The target is a DUF2141 domain-containing protein from Hyphomicrobiales.

Target sequence: MLRTSIALAALLASVVPSAAADLSITVEGLRNRTGSLSVCLFRDSAEFPDCGASKSAIRRTVPASAAGQPIRFRDLAPGAYAVTVLHDENSDGKLDTNLLGIPKEGVGITNNRLPRFSAPTFGDARIEMPAGRRQTVTLVYW

Starting nanobody, numbered sequentially along the chain: QVQLVESGGGLVQVGGSLRLSCVVSGSDFSRYTVGWYRQAPGKRREMVADIKSDGNINYAGSVKGRFTISRDNAKKTSYLQMNNVKPEDTGVYYCRLGYIIDYWGQGTQVTVSS

This is the structural model for those sequences.
């Protein structure tokens, strides 16, 4: 009498979430390739869209001459994010005096829903990682 | 269009008090950081205080305990209460509204005299 006991080898590997994913931002609609692009990644809706005063936003600055290459944020946990883009044609990082009626900066947000006469909300720019890992932001100049 | 108008500057004696106001139009004021910066002659513009949309406040070390920032979202107004002023507080005070691009007022002069 041969009784083969089949041991159920439950190889339930612990789910190791490979949840981290890179976000790629491609910037389009540059008026020119001078200066820099400042890209700001937000997770905290209370700080959006103020990159300059944010304590938690992740910043990337690249030359505008490199605008053909995606700007990357690596190893993002799953969840909601929002992105702002600023084209600083002066590259000095200093405050621009737009009150003179001469627009010098291009701005954009993820989803390209930049309101004309109000601040964008986090919801306007909201993307979900990892599904939204590839984004194109089109600049607007005033 | 977003506009910021500062008021309340002027001459104040050392140890005195002054209250600055910044009225904002053309924005959803309540959702943004509002801040006060100052620039003395020959110096860079420096942060004095800011208050975030959630009510979190930051002060420069040089003004902590002497200055108080506040906001009234219904009036779209920020206040900077300046107490126990010192000669080094002299400068032009600018209101800032934090957006993708910063918005600035034209500034209001504060002069501390002995």
């Amino acid at each position: 009498m041969l009784r083969t006991s089949i041991a159920l080898a439950a190889l339930l590997a612990s789910v190791v979430p490979s949840a981290a994913a890179d976000l790629s931002i491609t910037v389009e609609g540059l008026r020119n390739r001078t200066g820099s692009l400042s890209v700001c990644l937000f997770r905290d809706s209370a700080e959006f869209p103020d990159c300059g005063a944010s304590k938690s936003a992740i910043r990337r600055t690249v030359p505008a001459s490199a605008a053909g290459q995606p700007i990357r944020f690596r190893d993002l946990a799953p969840g909601a994010y929002a992105v702002t883009v600023l084209h600083d044609e002066n590259s000095d990082g200093k405050l621009d005096t737009n009150l003179l009626g001469i627009p010098k900066e291009g701005v954009g947000i993820t989803n390209n829903r930049l309101p004309r006469f109000s601040a964008p909300t986090f919801g306007d720019a909201r993307i979900e990682m990892p599904a939204g890992r590839r984004q194109t932001v089109t600049l607007v100049y005033w | 269009q977003v506009q910021l108008v500062e008021s309340g500057g002027g001459l104040v004696q050392v140890g005195g008090s002054l209250r600055l106001s910044c009225v904002v139009s053309g924005s959803d004021f309540s959702r943004y950081t509002v801040g006060w910066y100052r620039q003395a002659p020959g110096k860079r513009r420096e942060m004095v205080a800011d208050i975030k949309s959630d009510g979190n406040i930051n002060y420069a070390g040089s003004v902590k305990g002497r200055f108080t920032i506040s906001r009234d979202n219904a009036k779209k107004t920020s206040y900077l209460q300046m107490n126990n002023v010192k000669p080094e507080d002299t400068g032009v005070y600018y209101c800032r509204l934090g957006y993708i691009i910063d918005y600035w007022g034209q500034g209001t002069q504060v002069t501390v005299s002995s």

All structures and outcomes here are computed predictions that no experiment has verified.

Q: The binder's D54 in CDR2 rests on target A46, and its R96 in CDR3 forms a salt bridge with target D50. What does D54K/R96Y do?

A: The candidate is inferior by the score, and the starting nanobody remains the working design. It has no reliable pose. Tyrosine cannot replace arginine's positive charge, though the charge reversal at 54 may also contribute.

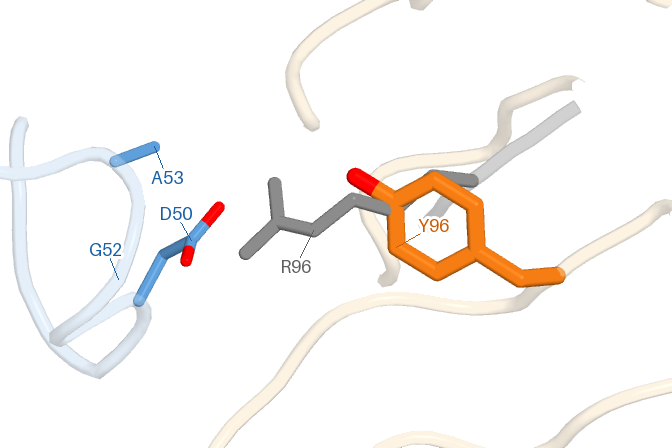
R96Y near target D50, G52 and A53, with the old side chain gray, the new one orange and target residues blue. These views use one predicted model apiece and draw its polar contacts as dashes; the text follows the consensus of the predictions, so the two can differ.

Q: In CDR1, binder Y32 packs against target P49 and A119 and hydrogen-bonds to the A119 backbone. Binder S53 hydrogen-bonds to the backbone of target A46. How does Y32L/S53N compare?

A: It is a far better predicted binder and becomes the working design. L32 keeps the packing without the hydrogen bond, while N53 only grazes target S45, A46 and F48. Leucine may fit the nonpolar proline and alanine more comfortably, but neither mutation can be credited alone.

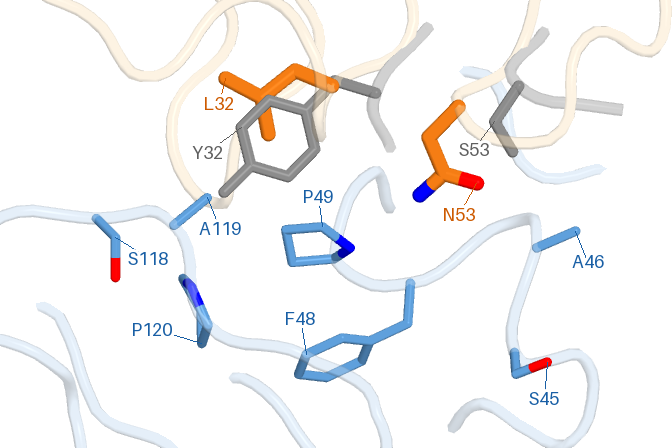
Y32L/S53N with target S45, A46, F48, P49 and A119.

Q: Binder K52 now lies against target E47, and binder N58 hydrogen-bonds to target K55. What follows from K52I/N58D in CDR2?

A: This candidate is inferior by the score and is dropped. I52 packs on target A46, and D58 makes a salt bridge with K55. Losing a positive charge beside an acidic patch may outweigh the new ion pair.

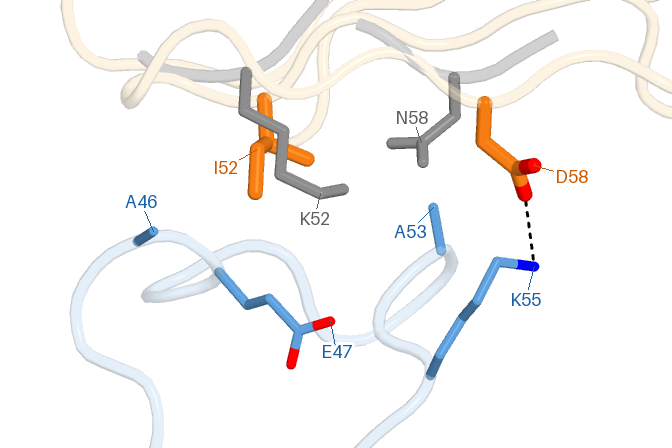
K52I/N58D with target A46, E47, A53 and K55.

Q: In CDR3, binder G98 brushes target P49 and D50, and binder D102 sits near the like charge of D50. How does G98H/D102Y fare?

A: Predicted binding is far poorer, with no dependable pose, so the working design stands. Removing a repulsion ought to help, but histidine may not fit where glycine sat, or D102 may have an unseen role.

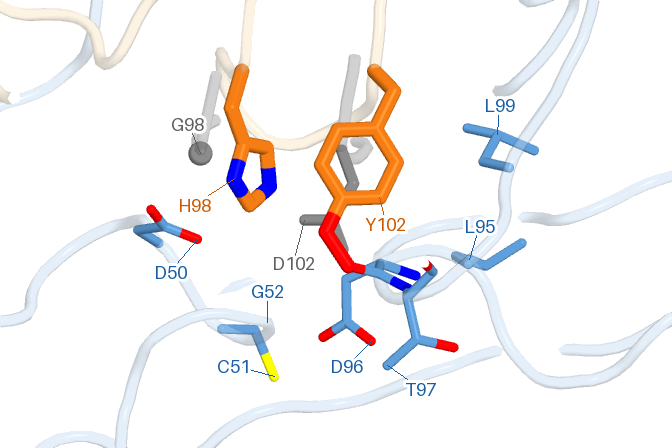
G98H/D102Y with target D50, G52 and L95.

Q: Binder I101 packs against target L86, L95 and V107, while binder G98 makes only light contact. What about G98F/I101N?

A: The pair is far inferior by the score and is discarded. Its placement is uncertain. A ring at 98 could crowd the loop, and polar asparagine is a poor chemical match for a hydrophobic patch.

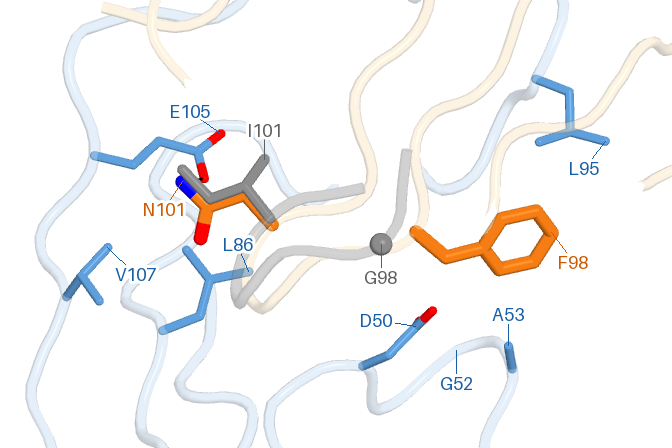
G98F/I101N with target D50, L86, L95 and V107.

Q: Binder T33 rests against target D50, and binder Y99 against target P49, A119 and P120. Where does T33D/Y99F lead?

A: It gives a far poorer predicted binder that cannot be docked with confidence, and is rejected. Y99F removes only a hydroxyl, so the likelier cause is the negative charge placed next to D50.

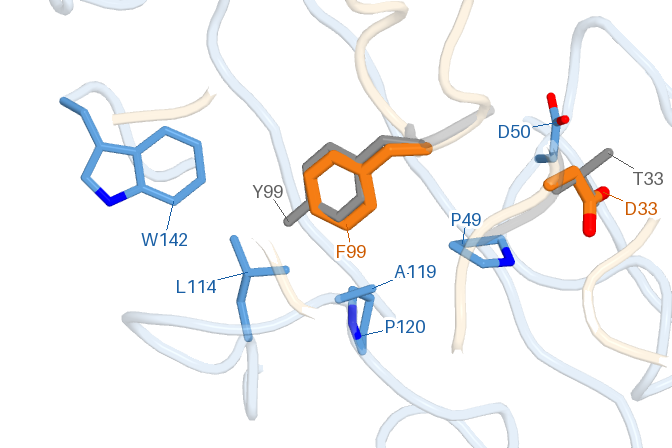
T33D/Y99F with target P49, D50, A119 and P120.

Q: Binder I101 covers the target's leucine and valine patch, and binder D102 neighbors target D50. What is the effect of I101P/D102E?

A: By the score it is far inferior, and the working design is kept. No convincing pose emerges. Proline could distort CDR3 and shrink its hydrophobic contact, while glutamate retains the negative charge.

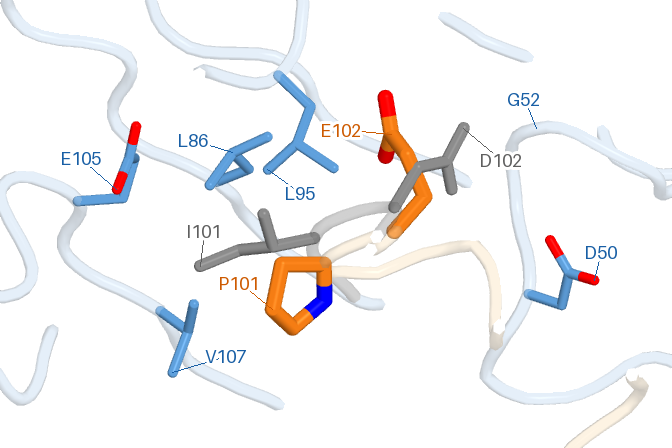
I101P/D102E laid onto the earlier design's pose, with target D50, L86, L95 and V107.

Q: Binder R31 in CDR1 hydrogen-bonds to the backbone of target A119, and binder R96 pairs with target D50. How does R31G/R96K do?

A: It is a poorer predicted binder and is not carried forward. G31 just reaches target F48, K96 keeps the salt bridge, and binder Y99 loses its packing on target P49. Lysine may hold the loop differently from arginine, although the lost hydrogen bond could also matter.

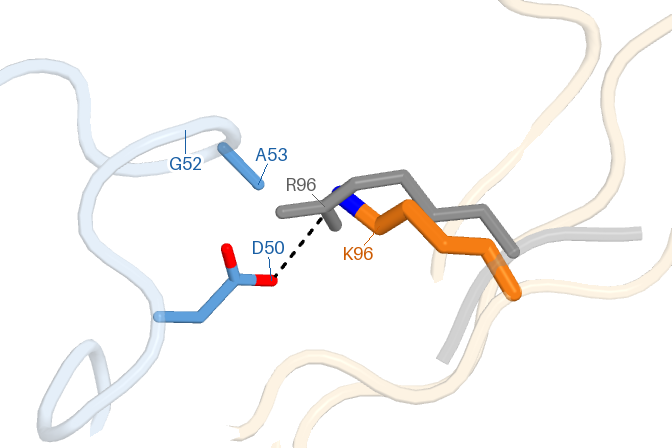
R96K with target D50, G52 and A53.

Q: Binder G98 skims target P49 and D50, and binder I101 meets target L86, L95 and V107. What happens with G98H/I101D?

A: The result is far inferior by the score, lacks a trustworthy pose and is set aside. Burying aspartate against nonpolar residues is probably costly, and this is another loss involving a ring at 98.

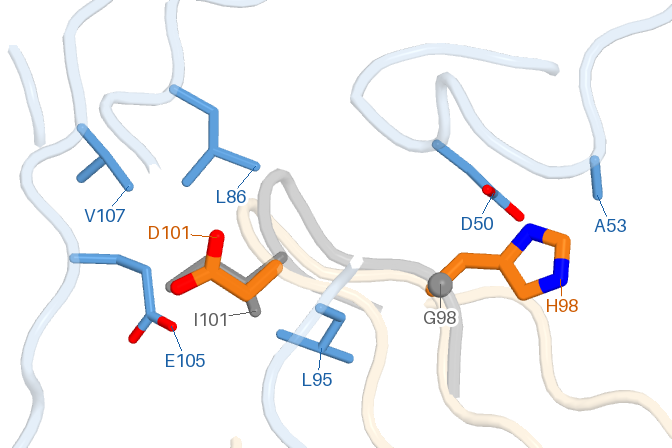
G98H/I101D laid onto the earlier design's pose, with target D50, L86, L95 and V107.

Q: Two binder residues lie by target D50: T33 packs on it and D102 shares its charge. What comes of T33N/D102S?

A: Predicted binding is far poorer, so neither mutation is kept. The complex is too uncertain for contacts to explain why. Removing the charge at 102 does not rescue the pair, and threonine's compact shape may matter at 33.

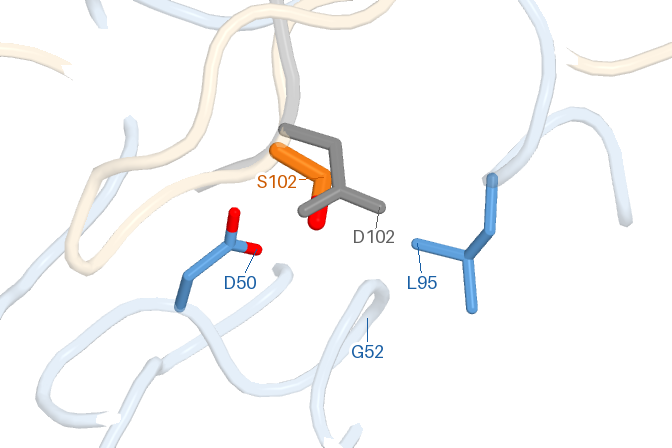
D102S with target D50, G52 and L95.

Q: Binder D54 touches target A46, and binder I100 nestles among target P49, T84 and V107. How does D54I/I100L compare?

A: This candidate, far inferior by the score, has no credible pose and is dropped. Leucine is as hydrophobic as isoleucine but branches differently, which may spoil the fit. Losing the aspartate at 54 could equally be responsible.

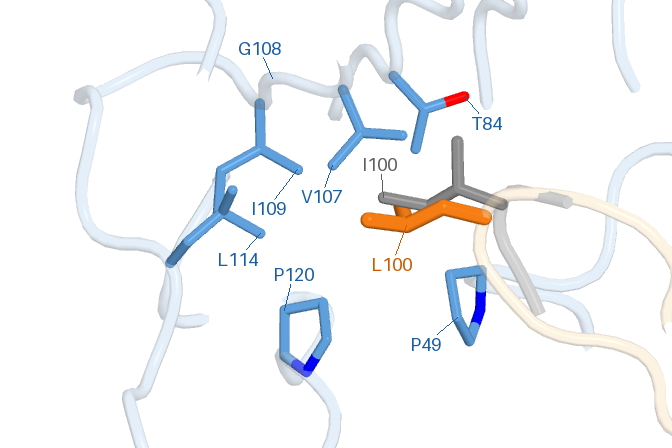
I100L with target P49, T84, V107 and P120.

Q: Binder N58 hydrogen-bonds to target K55, and binder R96 bridges to target D50. What does N58H/R96L bring?

A: A far poorer predicted binder results, and the working design stays. The pose is unreliable, but leucine cannot form the salt bridge, so D50 would probably lose its charged partner.

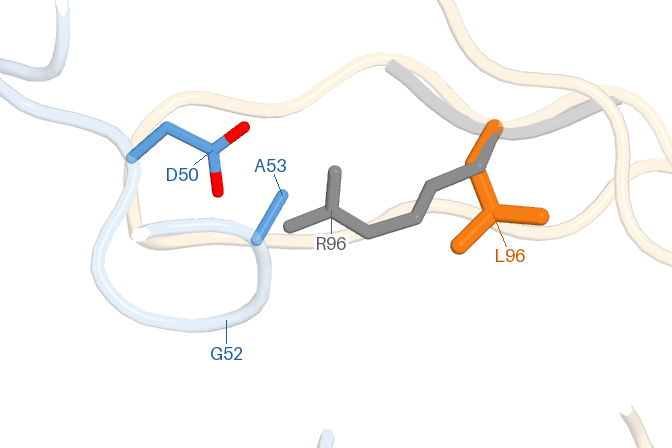
R96L laid onto the earlier design's pose, with target D50, G52 and A53.

Q: Binder K52 contacts target E47, and binder Y99 contacts target P49, A119 and P120. What is the outcome of K52Y/Y99E?

A: It proves far inferior by the score and is discarded, with no well-defined pose. Both mutations make the binder more negative, which likely clashes with the target's acidic E47 and D50.

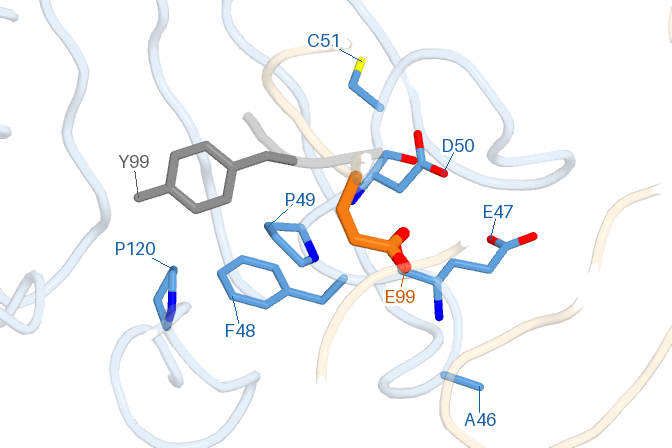
Y99E laid onto the earlier design's pose, with target E47, P49, D50 and P120.

Q: Binder R31 bonds to the target's A119 backbone, and binder Y99 lies across target P49, A119 and P120. How does R31G/Y99S fare?

A: The candidate is superior by the score and becomes the working design. G31 grazes target F48, and S99 lightly touches target P49, D50, A119 and P120. Binder I100 gains packing on P120, while binder I101 loses target L86. Smaller side chains may let CDR3 settle closer to P120. Since R31G also appeared in a losing pair, Y99S may be what helps, or R96K may have masked a benefit earlier.

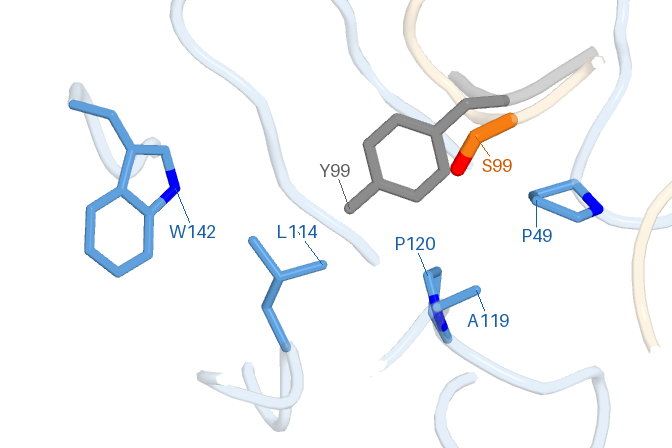
Y99S with target P49, A119 and P120.

Q: Binder L32 packs on target P49 and A119, and binder S99 makes only glancing contacts around them. What does L32F/S99Y do?

A: Predicted binding is far poorer, and the working design holds. F32 contacts target S118 and A119 but leaves P49. Y99 packs on target P120, which binder I100 loses. Binder N53 gains a hydrogen bond to the target's F48 backbone and binder I101 regains target L86, yet these do not compensate. The two rings may crowd this part of the interface.

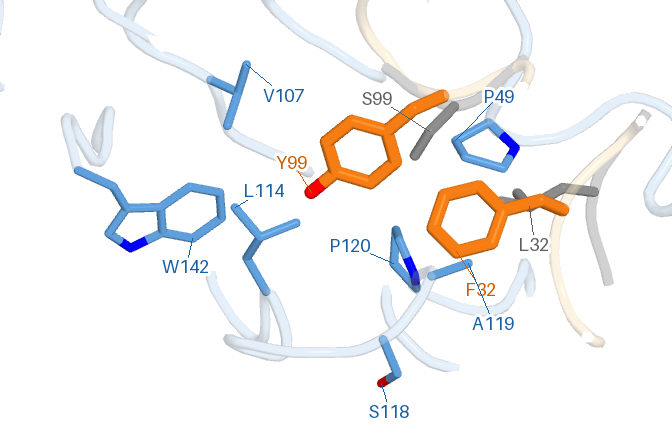
L32F/S99Y with target P49, S118, A119 and P120.

Q: In CDR1, binder D28 rests on target S118, while binder R96 still pairs with target D50. What follows from D28N/R96K?

A: It is far inferior by the score and is not adopted. N28 keeps S118 and adds packing and a backbone hydrogen bond at target A119, and K96 retains the salt bridge. However, binder T33 loses D50, and binder K52 trades its hydrogen bond to the target's A53 backbone for contact with target E47. Both candidates with R96K lose, suggesting that arginine's shape matters as well as its charge.

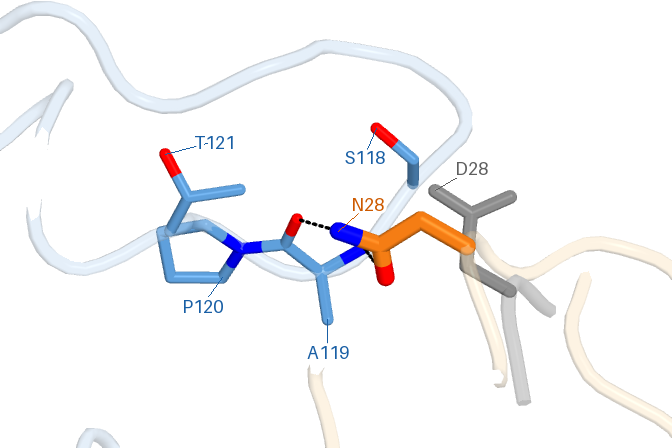
D28N with target S118, A119, P120 and T121.

The best design overall carries R31G/Y32L/S53N/Y99S. It is a far better predicted binder than the start, with a modelled interface of moderate confidence.

Final sequence: QVQLVESGGGLVQVGGSLRLSCVVSGSDFSGLTVGWYRQAPGKRREMVADIKNDGNINYAGSVKGRFTISRDNAKKTSYLQMNNVKPEDTGVYYCRLGSIIDYWGQGTQVTVSS

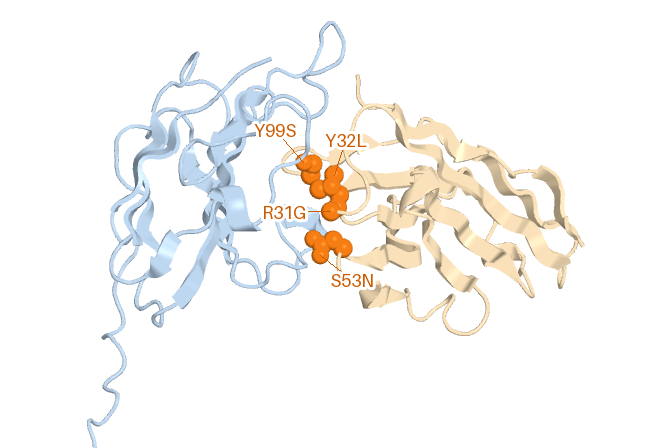
The whole final complex, with the target pale blue, the binder pale orange and side chains that differ from the start as orange spheres.

Because every mutation came in a pair, the preferences at single positions are inferences. The predictions favor arginine at binder position 96 and threonine at 33, both meeting target D50. They favor isoleucine at 100, against target P49, T84, V107 and P120, and at 101, against target V107. Leucine suits position 32, on target P49 and A119, along with small residues at 31, 98 and 99. In CDR2, the favored arrangement has K52 hydrogen-bonding to the target's A53 backbone, N53 to its S45 and A46 backbone, and D54 resting on A46.

The predictions argue against new negative charge near target D50, polar residues or proline at binder position 101, and rings at 32 or 98. Binder D102 looks mismatched beside D50, yet no candidate replacing it improves. Against this target, an added hydrogen bond or salt bridge seems to count for less than preserving the fit around P49, D50 and P120.